The target is a LAGLIDADG homing endonuclease domain-containing protein from Alphaproteobacteria, with the sequence: MARSGLQGPYPLTEKTILNLVVNALDWSSAAVFALGDVKEKKFLIRRVGHADGDLANELKHYLGQYGAFRFRFYRSTRTAYNKECRLYHQFNPKDNAKHPTKPKNTKFTCPEPFCVLSE

The starting binder is a nanobody (VHH), with the sequence: QVQLQESGGGLVQPGGSLRLSCAASGFSVSEEQMYWVRQAPEKGLEWVSTIIGDDGRTFYKDSVKGRFTVSRDNAKNTLYLQMNSLKPEDAAQYYCATYDDDYNDIWYRGQGTQVTVSS

Predicted starting complex, target first:
């Protein structure tokens, strides 16, 4: 079973978002998240995404759509985007219809050398 | 502790074959996205191949596609690179590599194994 390198899984609820994200010291940092369900004690990733300083609001958008989430804060928007892309390629999440969109006002490319969106 | 150890390099004639091995410890090769990279003297690292940890999809640099095959043996926790139809331009130090995404975005690689192709 592939590993995501994200913290969790946690139930996707307003209370969990408050306790783990809103109240975190890093609440406004860049972040990556994975959404899905726990089945037979395994977290099955259905969607990956990133946040550019607003992880709590990003997660709230998905309330009621997924049972659980994993996340991690990252030092920069670049490292978060790179991680989101790696998870996208690694897990092929079925709810990501398109490759992760680069953050606004950046020229970031996918870090995976096999990807058509890499440099 | 993550450790990677490459072996199987050597001297071959053009058109010959070699099988490189990468013994891994501290993680499972079936759980991580694994890479082969190479470095010729006075050149930068060059991506060669990737195998996806979850579903085993494989990707290759165009110049080695059809000649090289990446695979793994999960029971031995070992990654392989079968290199056929070797050319002088394939001569390099070969490394296996992975990201450690549990906490930090760090590249791990071994000491490498030398592939020499007689001209």
């Amino acid at each position: 079973m592939a590993r995501s390198g994200l913290q969790g899984p946690y139930p996707l609820t307003e209370k969990t978002i408050l306790n783990l994200v809103v109240n975190a010291l890093d609440w406004s940092s860049a972040a990556v998240f994975a959404l899905g369900d726990v089945k037979e004690k395994k977290f099955l990733i259905r969607r990956v995404g990133h946040a550019d300083g607003d992880l709590a609001n990003e997660l709230k958008h998905y309330l009621g759509q997924y049972g659980a989430f994993r996340f991690r804060f990252y030092r920069s928007t670049r490292t978060a985007y790179n991680k989101e892309c790696r998870l996208y390629h690694q897990f092929n999440p079925k709810d990501n219809a398109k490759h992760p969109t680069k953050p606004k006002n950046t020229k970031f490319t996918c870090p995976e050398p096999f990807c058509v969106l890499s440099e | 502790q993550v450790q990677l150890q490459e072996s199987g390099g050597g001297l071959v004639q053009p058109g010959g074959s070699l099988r490189l091995s990468c013994a891994a410890s501290g993680f499972s090769v079936s759980e991580e996205q694994m890479y082969w990279v190479r470095q010729a003297p006075e050149k930068g690292l060059e991506w060669v191949s990737t195998i996806i940890g979850d579903d085993g999809r494989t990707f290759y640099k165009d110049s080695v596609k059809g000649r090289f095959t990446v695979s793994r043996d999960n029971a031995k926790n070992t990654l392989y690179l079968q290199m056929n139809s070797l050319k002088p331009e394939d001569a390099a130090q070969y490394y296996c590599a992975t990201y450690d995404d549990d906490y930090n975005d760090i590249w791990y690689r071994g000491q490498g194994t030398q592939v020499t192709v007689s001209s």

Residues are numbered sequentially along each chain, not by an antibody scheme. Every structure and every effect on binding described here comes from computation, not experiment.

The site comprises the target's N terminus (Met1 to Arg3), a helical face bearing Thr79, Asn82, Lys83, Arg86, His89 and Gln90, the nearby Arg72 and Arg75, and a loop from Pro111 to Phe114. In the starting complex, the binder's CDR3 faces the basic side chains, CDR1 and CDR2 meet the N terminus and the end of the helix, and binder Trp47, Thr50, Ile52 and Phe59 surround target Phe114. Each mutant is made from and compared with the reference, meaning the best design so far, initially the starting nanobody.

The Asn104Gly mutant looks about level with the reference in predicted binding. In CDR3, Asn104 only grazes target Arg75, whereas the glycine backbone hydrogen-bonds to target Arg86. Binder Asp101 also gains contact with target Gly5, and binder Asp105 a hydrogen bond to target Thr79. These additions bring no clear benefit, and the replacement is not kept.

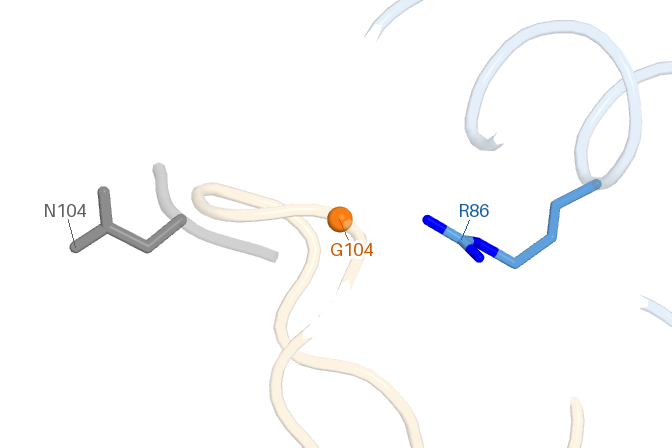
Asn104Gly near target Arg86, with the old binder laid onto the new pose, the old side chain in gray, the new residue in orange and the target in blue. Throughout, dashed lines are the polar contacts of just the one model drawn; only those that persist from model to model count as bonds in the text.

Predicted affinity for the Tyr99Glu mutant goes down sharply. Tyr99, in CDR3, lies against target Arg86, and with glutamate there the binder cannot be placed reliably. An acid might seem a natural partner for arginine, but the broad aromatic surface may matter more than charge.

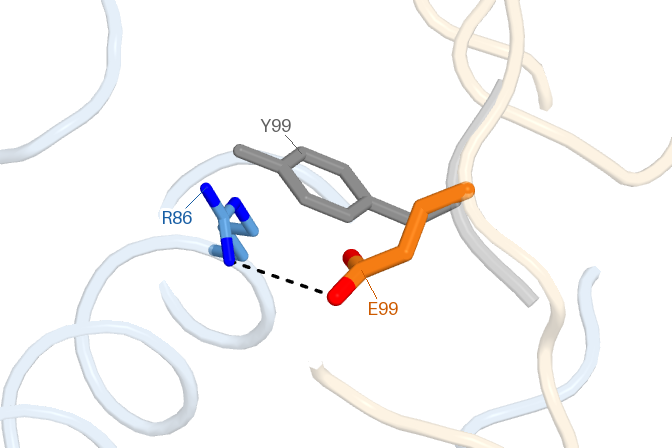
Tyr99Glu, shown with target Arg86.

Modelled engagement of the target by the Tyr99Asp mutant wanes greatly. The ring that rests on target Arg86 is again removed, and no dependable binding geometry emerges. The shorter acid evidently cannot stand in for tyrosine either.

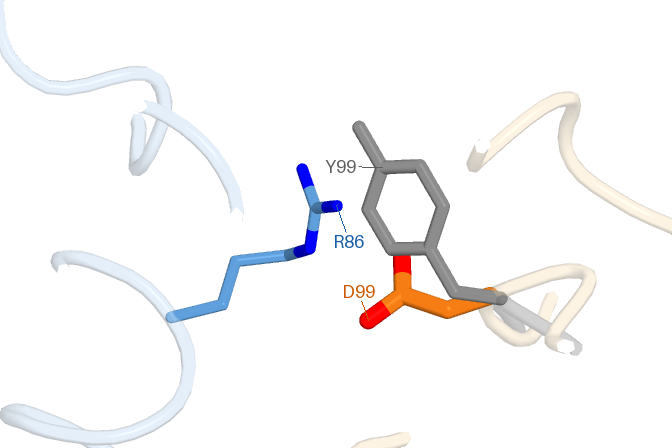
Tyr99Asp laid onto the reference pose, beside target Arg86.

The Asp101Ser mutant is predicted to be a large step backward. Asp101, in CDR3, sits against target Lys83 and forms salt bridges with both Lys83 and Arg86. Serine has no charge to offer this basic pair, which probably explains why the mutant's position on the target is uncertain.

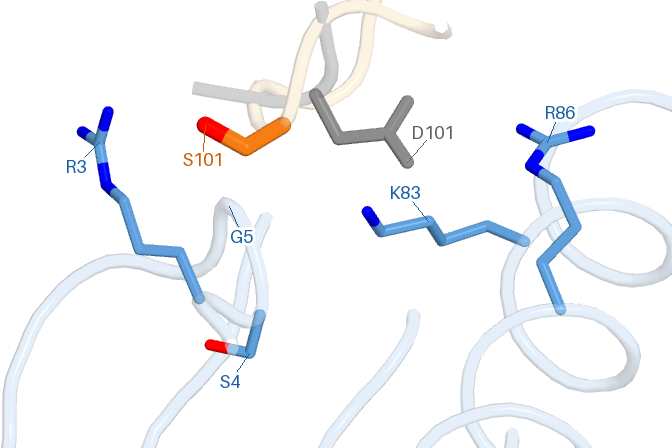
Asp101Ser laid onto the reference pose, among target Arg3, Ser4, Gly5, Lys83 and Arg86.

Computed affinity for the Asp102Asn mutant falls steeply. Asp102, also in CDR3, forms a salt bridge with target Arg3, and the mutant yields no trustworthy complex. Because asparagine has nearly the size and shape of aspartate, the negative charge is likely to be the important property.

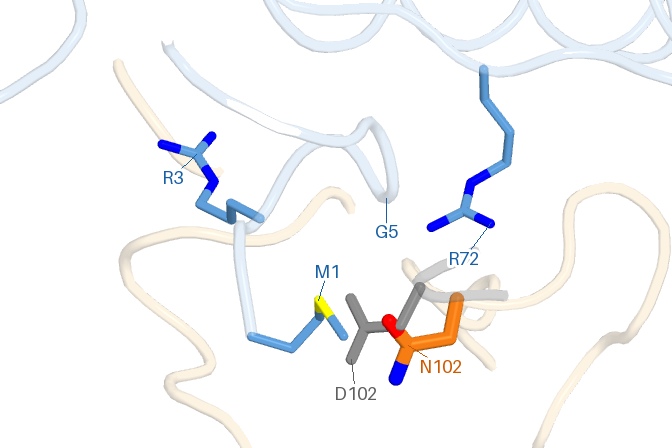
Asp102Asn, shown with target Met1, Arg3, Gly5 and Arg72.

Engagement of the target by the Glu31Ile mutant is expected to weaken. Glu31, in CDR1, lies along target Arg3, pairs with it backbone to backbone, and makes another backbone hydrogen bond to target Gln90. Isoleucine keeps the packing but neither bond. As both involve the binder's main chain, the branched side chain may act by shifting the loop.

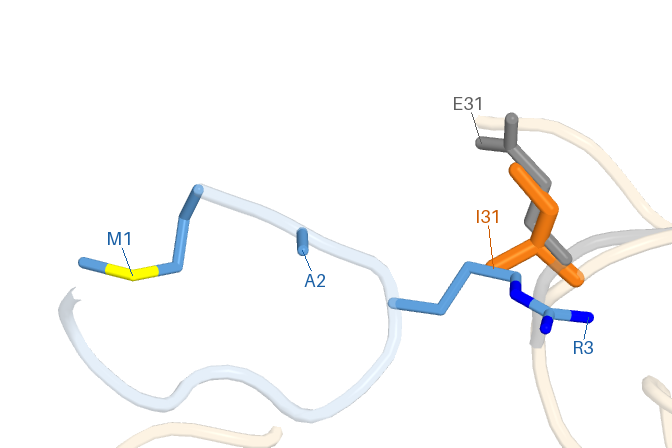
Glu31Ile beside target Met1, Ala2 and Arg3.

In predicted binding, the Thr50Phe mutant looks like a major setback. Thr50, in CDR2, is among the residues enclosing target Phe114. Phenylalanine could in principle add aromatic contact, but no convincing pose is found, suggesting that the cluster has no room for another ring at this point.

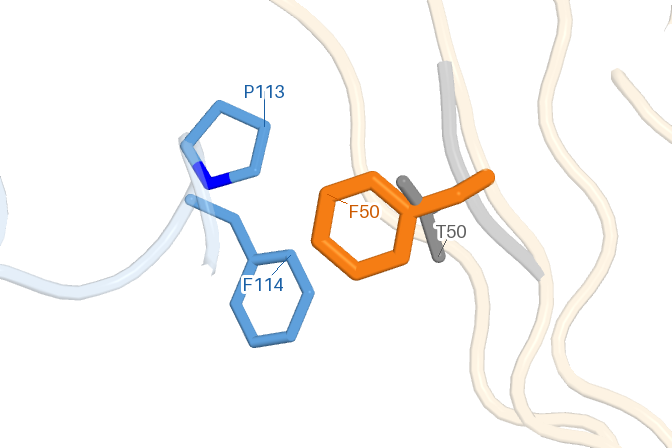
Thr50Phe laid onto the reference pose, next to target Pro113 and Phe114.

Predicted affinity for the Ile52Arg mutant drops far below that of the reference. Ile52, in CDR2, touches target Gln90 and Phe114, spanning helix and loop. With arginine the binding mode is unresolved. A long cationic side chain is probably ill suited to a partly nonpolar spot on an already basic surface.

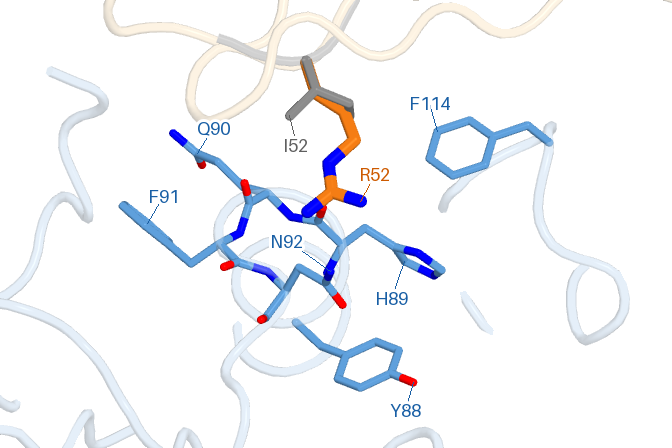
Ile52Arg laid onto the reference pose, with target Tyr88 to Asn92 and Phe114.

Modelled engagement of the target by the Gly53Pro mutant intensifies. Gly53, in CDR2, hardly reaches target Ala2, while proline packs against both Ala2 and Gln90. The ring adds surface and may also stiffen the loop, apparently outweighing the loss of the backbone hydrogen bond from binder Glu31 to target Gln90. This mutant becomes the reference.

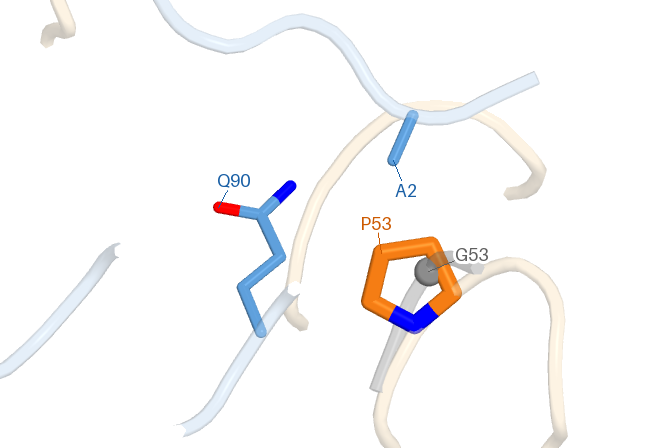
Gly53Pro, shown with target Ala2 and Gln90.

The Ile52Tyr mutant is predicted to be neither a gain nor a loss. Tyrosine retains the isoleucine's contacts with target Gln90 and Phe114 and extends to His89. However, binder Thr50 comes away from target Phe114, and binder Pro53 from target Gln90, so the changes may cancel. The reference keeps isoleucine.

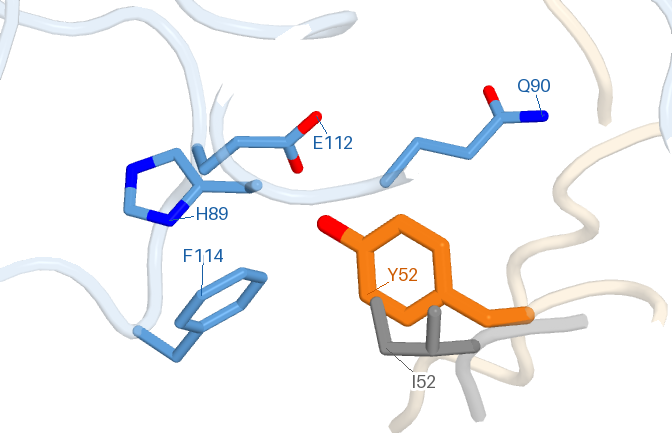
Ile52Tyr among target His89, Gln90, Glu112 and Phe114.

Computed affinity for the Pro53Gln mutant goes down. Glutamine contacts target Gln90 and hydrogen-bonds to it, but gives up the proline's packing on target Ala2. Binder Glu31 loses its backbone pairing with target Arg3, and binder Asp54 loses its contact with target Met1 and its hydrogen bond to the Ala2 backbone. The new bond seems a poor trade for this hold on the N terminus.

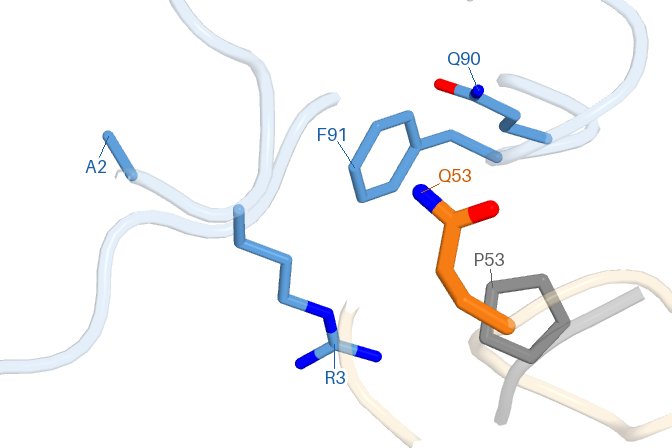
Pro53Gln, shown with target Ala2, Arg3, Gln90 and Phe91.

Predicted engagement of the target by the Tyr99Glu mutant, now made with Pro53 present, wanes. This time a complex is obtained, in which glutamate lies against target Arg86, as tyrosine does, and adds a salt bridge to it. That even a formed ion pair falls short supports a preference for the aromatic ring.

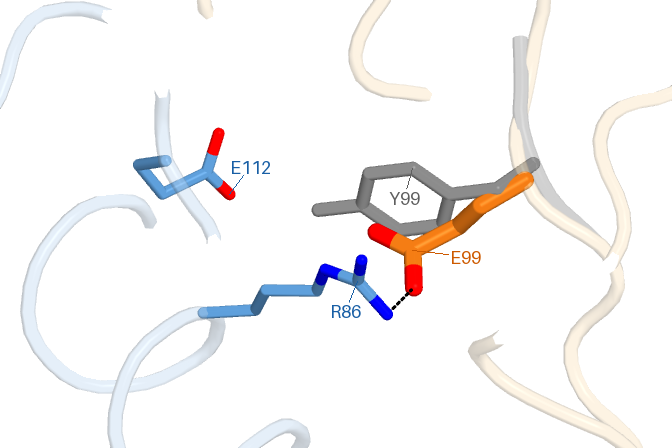
Tyr99Glu beside target Arg86 and Glu112.

The Ile52Gln mutant looks like a step backward in predicted binding. Where isoleucine sits firmly on target Gln90 and Phe114, glutamine only brushes these residues and His89. Binder Gln33 gains contact with target Gln90, but this apparently does not make up for the lost nonpolar packing.

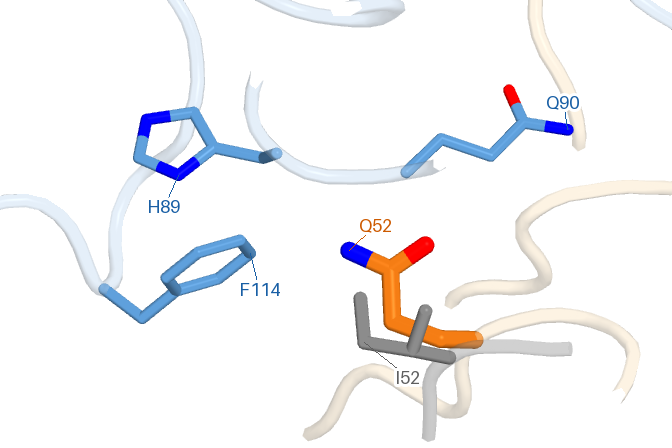
Ile52Gln, shown with target His89, Gln90 and Phe114.

Predicted affinity for the Asn104Asp mutant stays about the same. Asparagine makes only glancing contact with target Thr79 and Arg86, and aspartate with target Arg75 and Thr79. Binder Asp105 gains a hydrogen bond to target Asn82, while the backbone of binder Asp102 loses one to target Arg72. The added charge may be too loosely engaged to matter, and it is not carried forward.

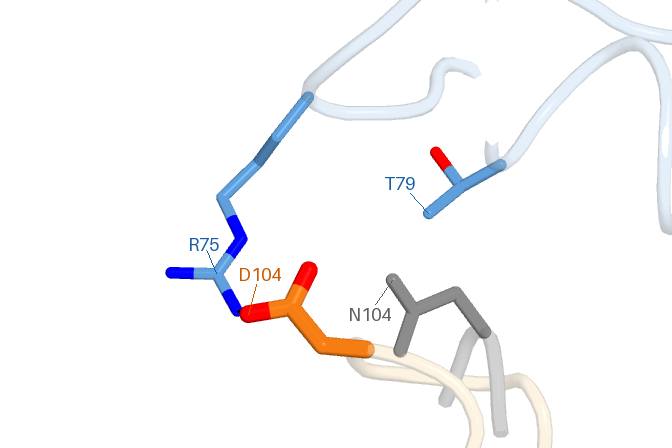
Asn104Asp near target Arg75 and Thr79.

Engagement of the target by the Trp107Ser mutant is computed to strengthen. Neither residue at this CDR3 position makes lasting contact with the target. Elsewhere, binder Tyr35 gains a hydrogen bond to target Arg86 and binder Asp101 a salt bridge with target Arg72, while the backbone of binder Asp102 loses its bond to that arginine. The effect is presumably indirect, perhaps through the way CDR3 settles, but the contacts do not establish a cause. Ser107 joins Pro53 in the reference.

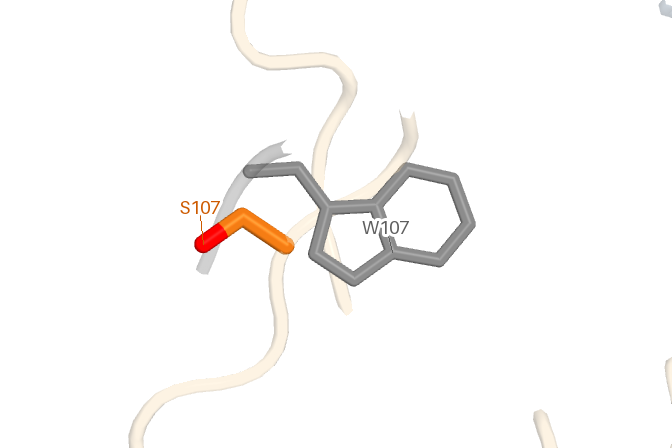
Trp107Ser, with no target residue close enough to be drawn.

The Arg57Leu mutant is predicted to be a severe setback. Arg57, in CDR2, hydrogen-bonds to the backbone of target His89, and the mutant has no well-defined placement. Leucine's side chain cannot donate such a bond, so an anchor at the end of the target helix is probably lost.

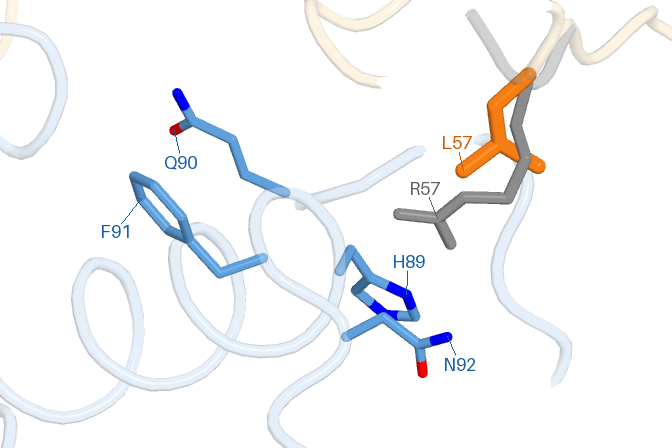
Arg57Leu laid onto the reference pose, with target His89, Gln90, Phe91 and Asn92.

Expected affinity for the Tyr99Arg mutant goes down by a wide margin. Arginine keeps the tyrosine's contact with target Arg86 and adds a hydrogen bond to the backbone of target Pro111 and a salt bridge with target Glu112. It also brings a positive charge close to Arg86, which loses its hydrogen bond with binder Tyr35, and binder Asn104 parts from target Thr79. Repulsion and removal of the ring plausibly outweigh the new bonds.

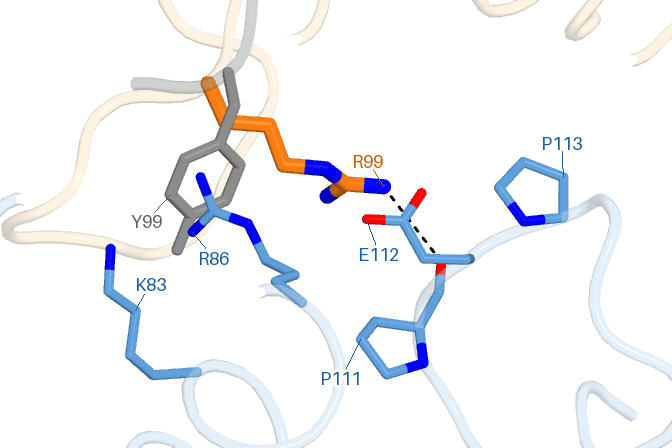
Tyr99Arg among target Lys83, Arg86, Pro111, Glu112 and Pro113.

Modelled engagement of the target by the Ile52Tyr mutant, now made with Ser107 present, intensifies. In this reference isoleucine packs only against target Gln90, whereas tyrosine covers His89, Gln90 and Phe114. Target Arg86 gains a hydrogen bond with binder Gln33 and a salt bridge with binder Asp101, and binder Tyr99 reaches target Pro111. The links from binder Tyr35 to target Arg86 and from binder Asp101 to target Arg72 are lost. Since the same replacement is neutral alongside Trp107, its benefit appears to depend on Ser107. Tyr52 is kept.

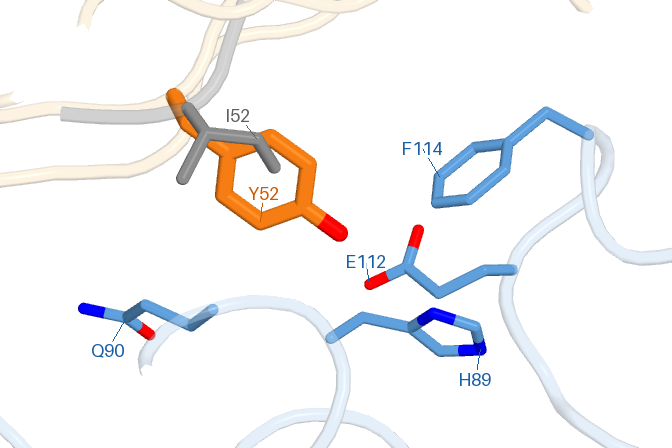
Ile52Tyr, shown with target His89, Gln90, Glu112 and Phe114.

The best design overall is Ile52Tyr+Gly53Pro+Trp107Ser, which has a confidently modelled interface and is predicted to bind far better than the starting nanobody. Its sequence is: QVQLQESGGGLVQPGGSLRLSCAASGFSVSEEQMYWVRQAPEKGLEWVSTIYPDDGRTFYKDSVKGRFTVSRDNAKNTLYLQMNSLKPEDAAQYYCATYDDDYNDISYRGQGTQVTVSS

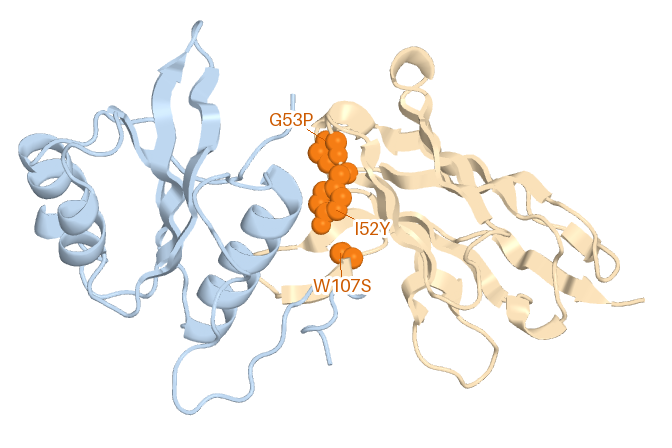
The whole final complex, with the target in pale blue, the binder in pale orange and the side chains of Ile52Tyr+Gly53Pro+Trp107Ser as orange spheres.

Against this target, the predictions favor a binder that meets the basic surface with both acidic and aromatic side chains in CDR3. Binder Asp101 pairs with target Lys83 and Arg86, and binder Asp102 with a target arginine (Arg3 at the start, Arg72 in the final design). Binder position 99 is best as tyrosine, lying on target Arg86 and Pro111. Position 104 tolerates glycine or aspartate, and position 107 does better as serine than as tryptophan despite lying off the interface.

Around target His89, Gln90 and Phe114, the predictions favor close, largely nonpolar packing: a small residue at binder position 50, and isoleucine or, given Ser107, preferably tyrosine at 52. Binder Trp47 and Phe59 complete this cluster, although neither is varied here. Proline at binder position 53 suits target Ala2, and arginine at 57 supplies hydrogen bonds to the helix backbone. The changes to avoid are neutralizing binder Asp101 or Asp102, placing either charge at 99, crowding 50, putting a flexible polar side chain at 52 or 53, and exchanging Glu31 or Arg57 for an aliphatic residue. An added hydrogen bond or salt bridge is not in itself a sign of better predicted binding, particularly when it displaces well-fitted packing.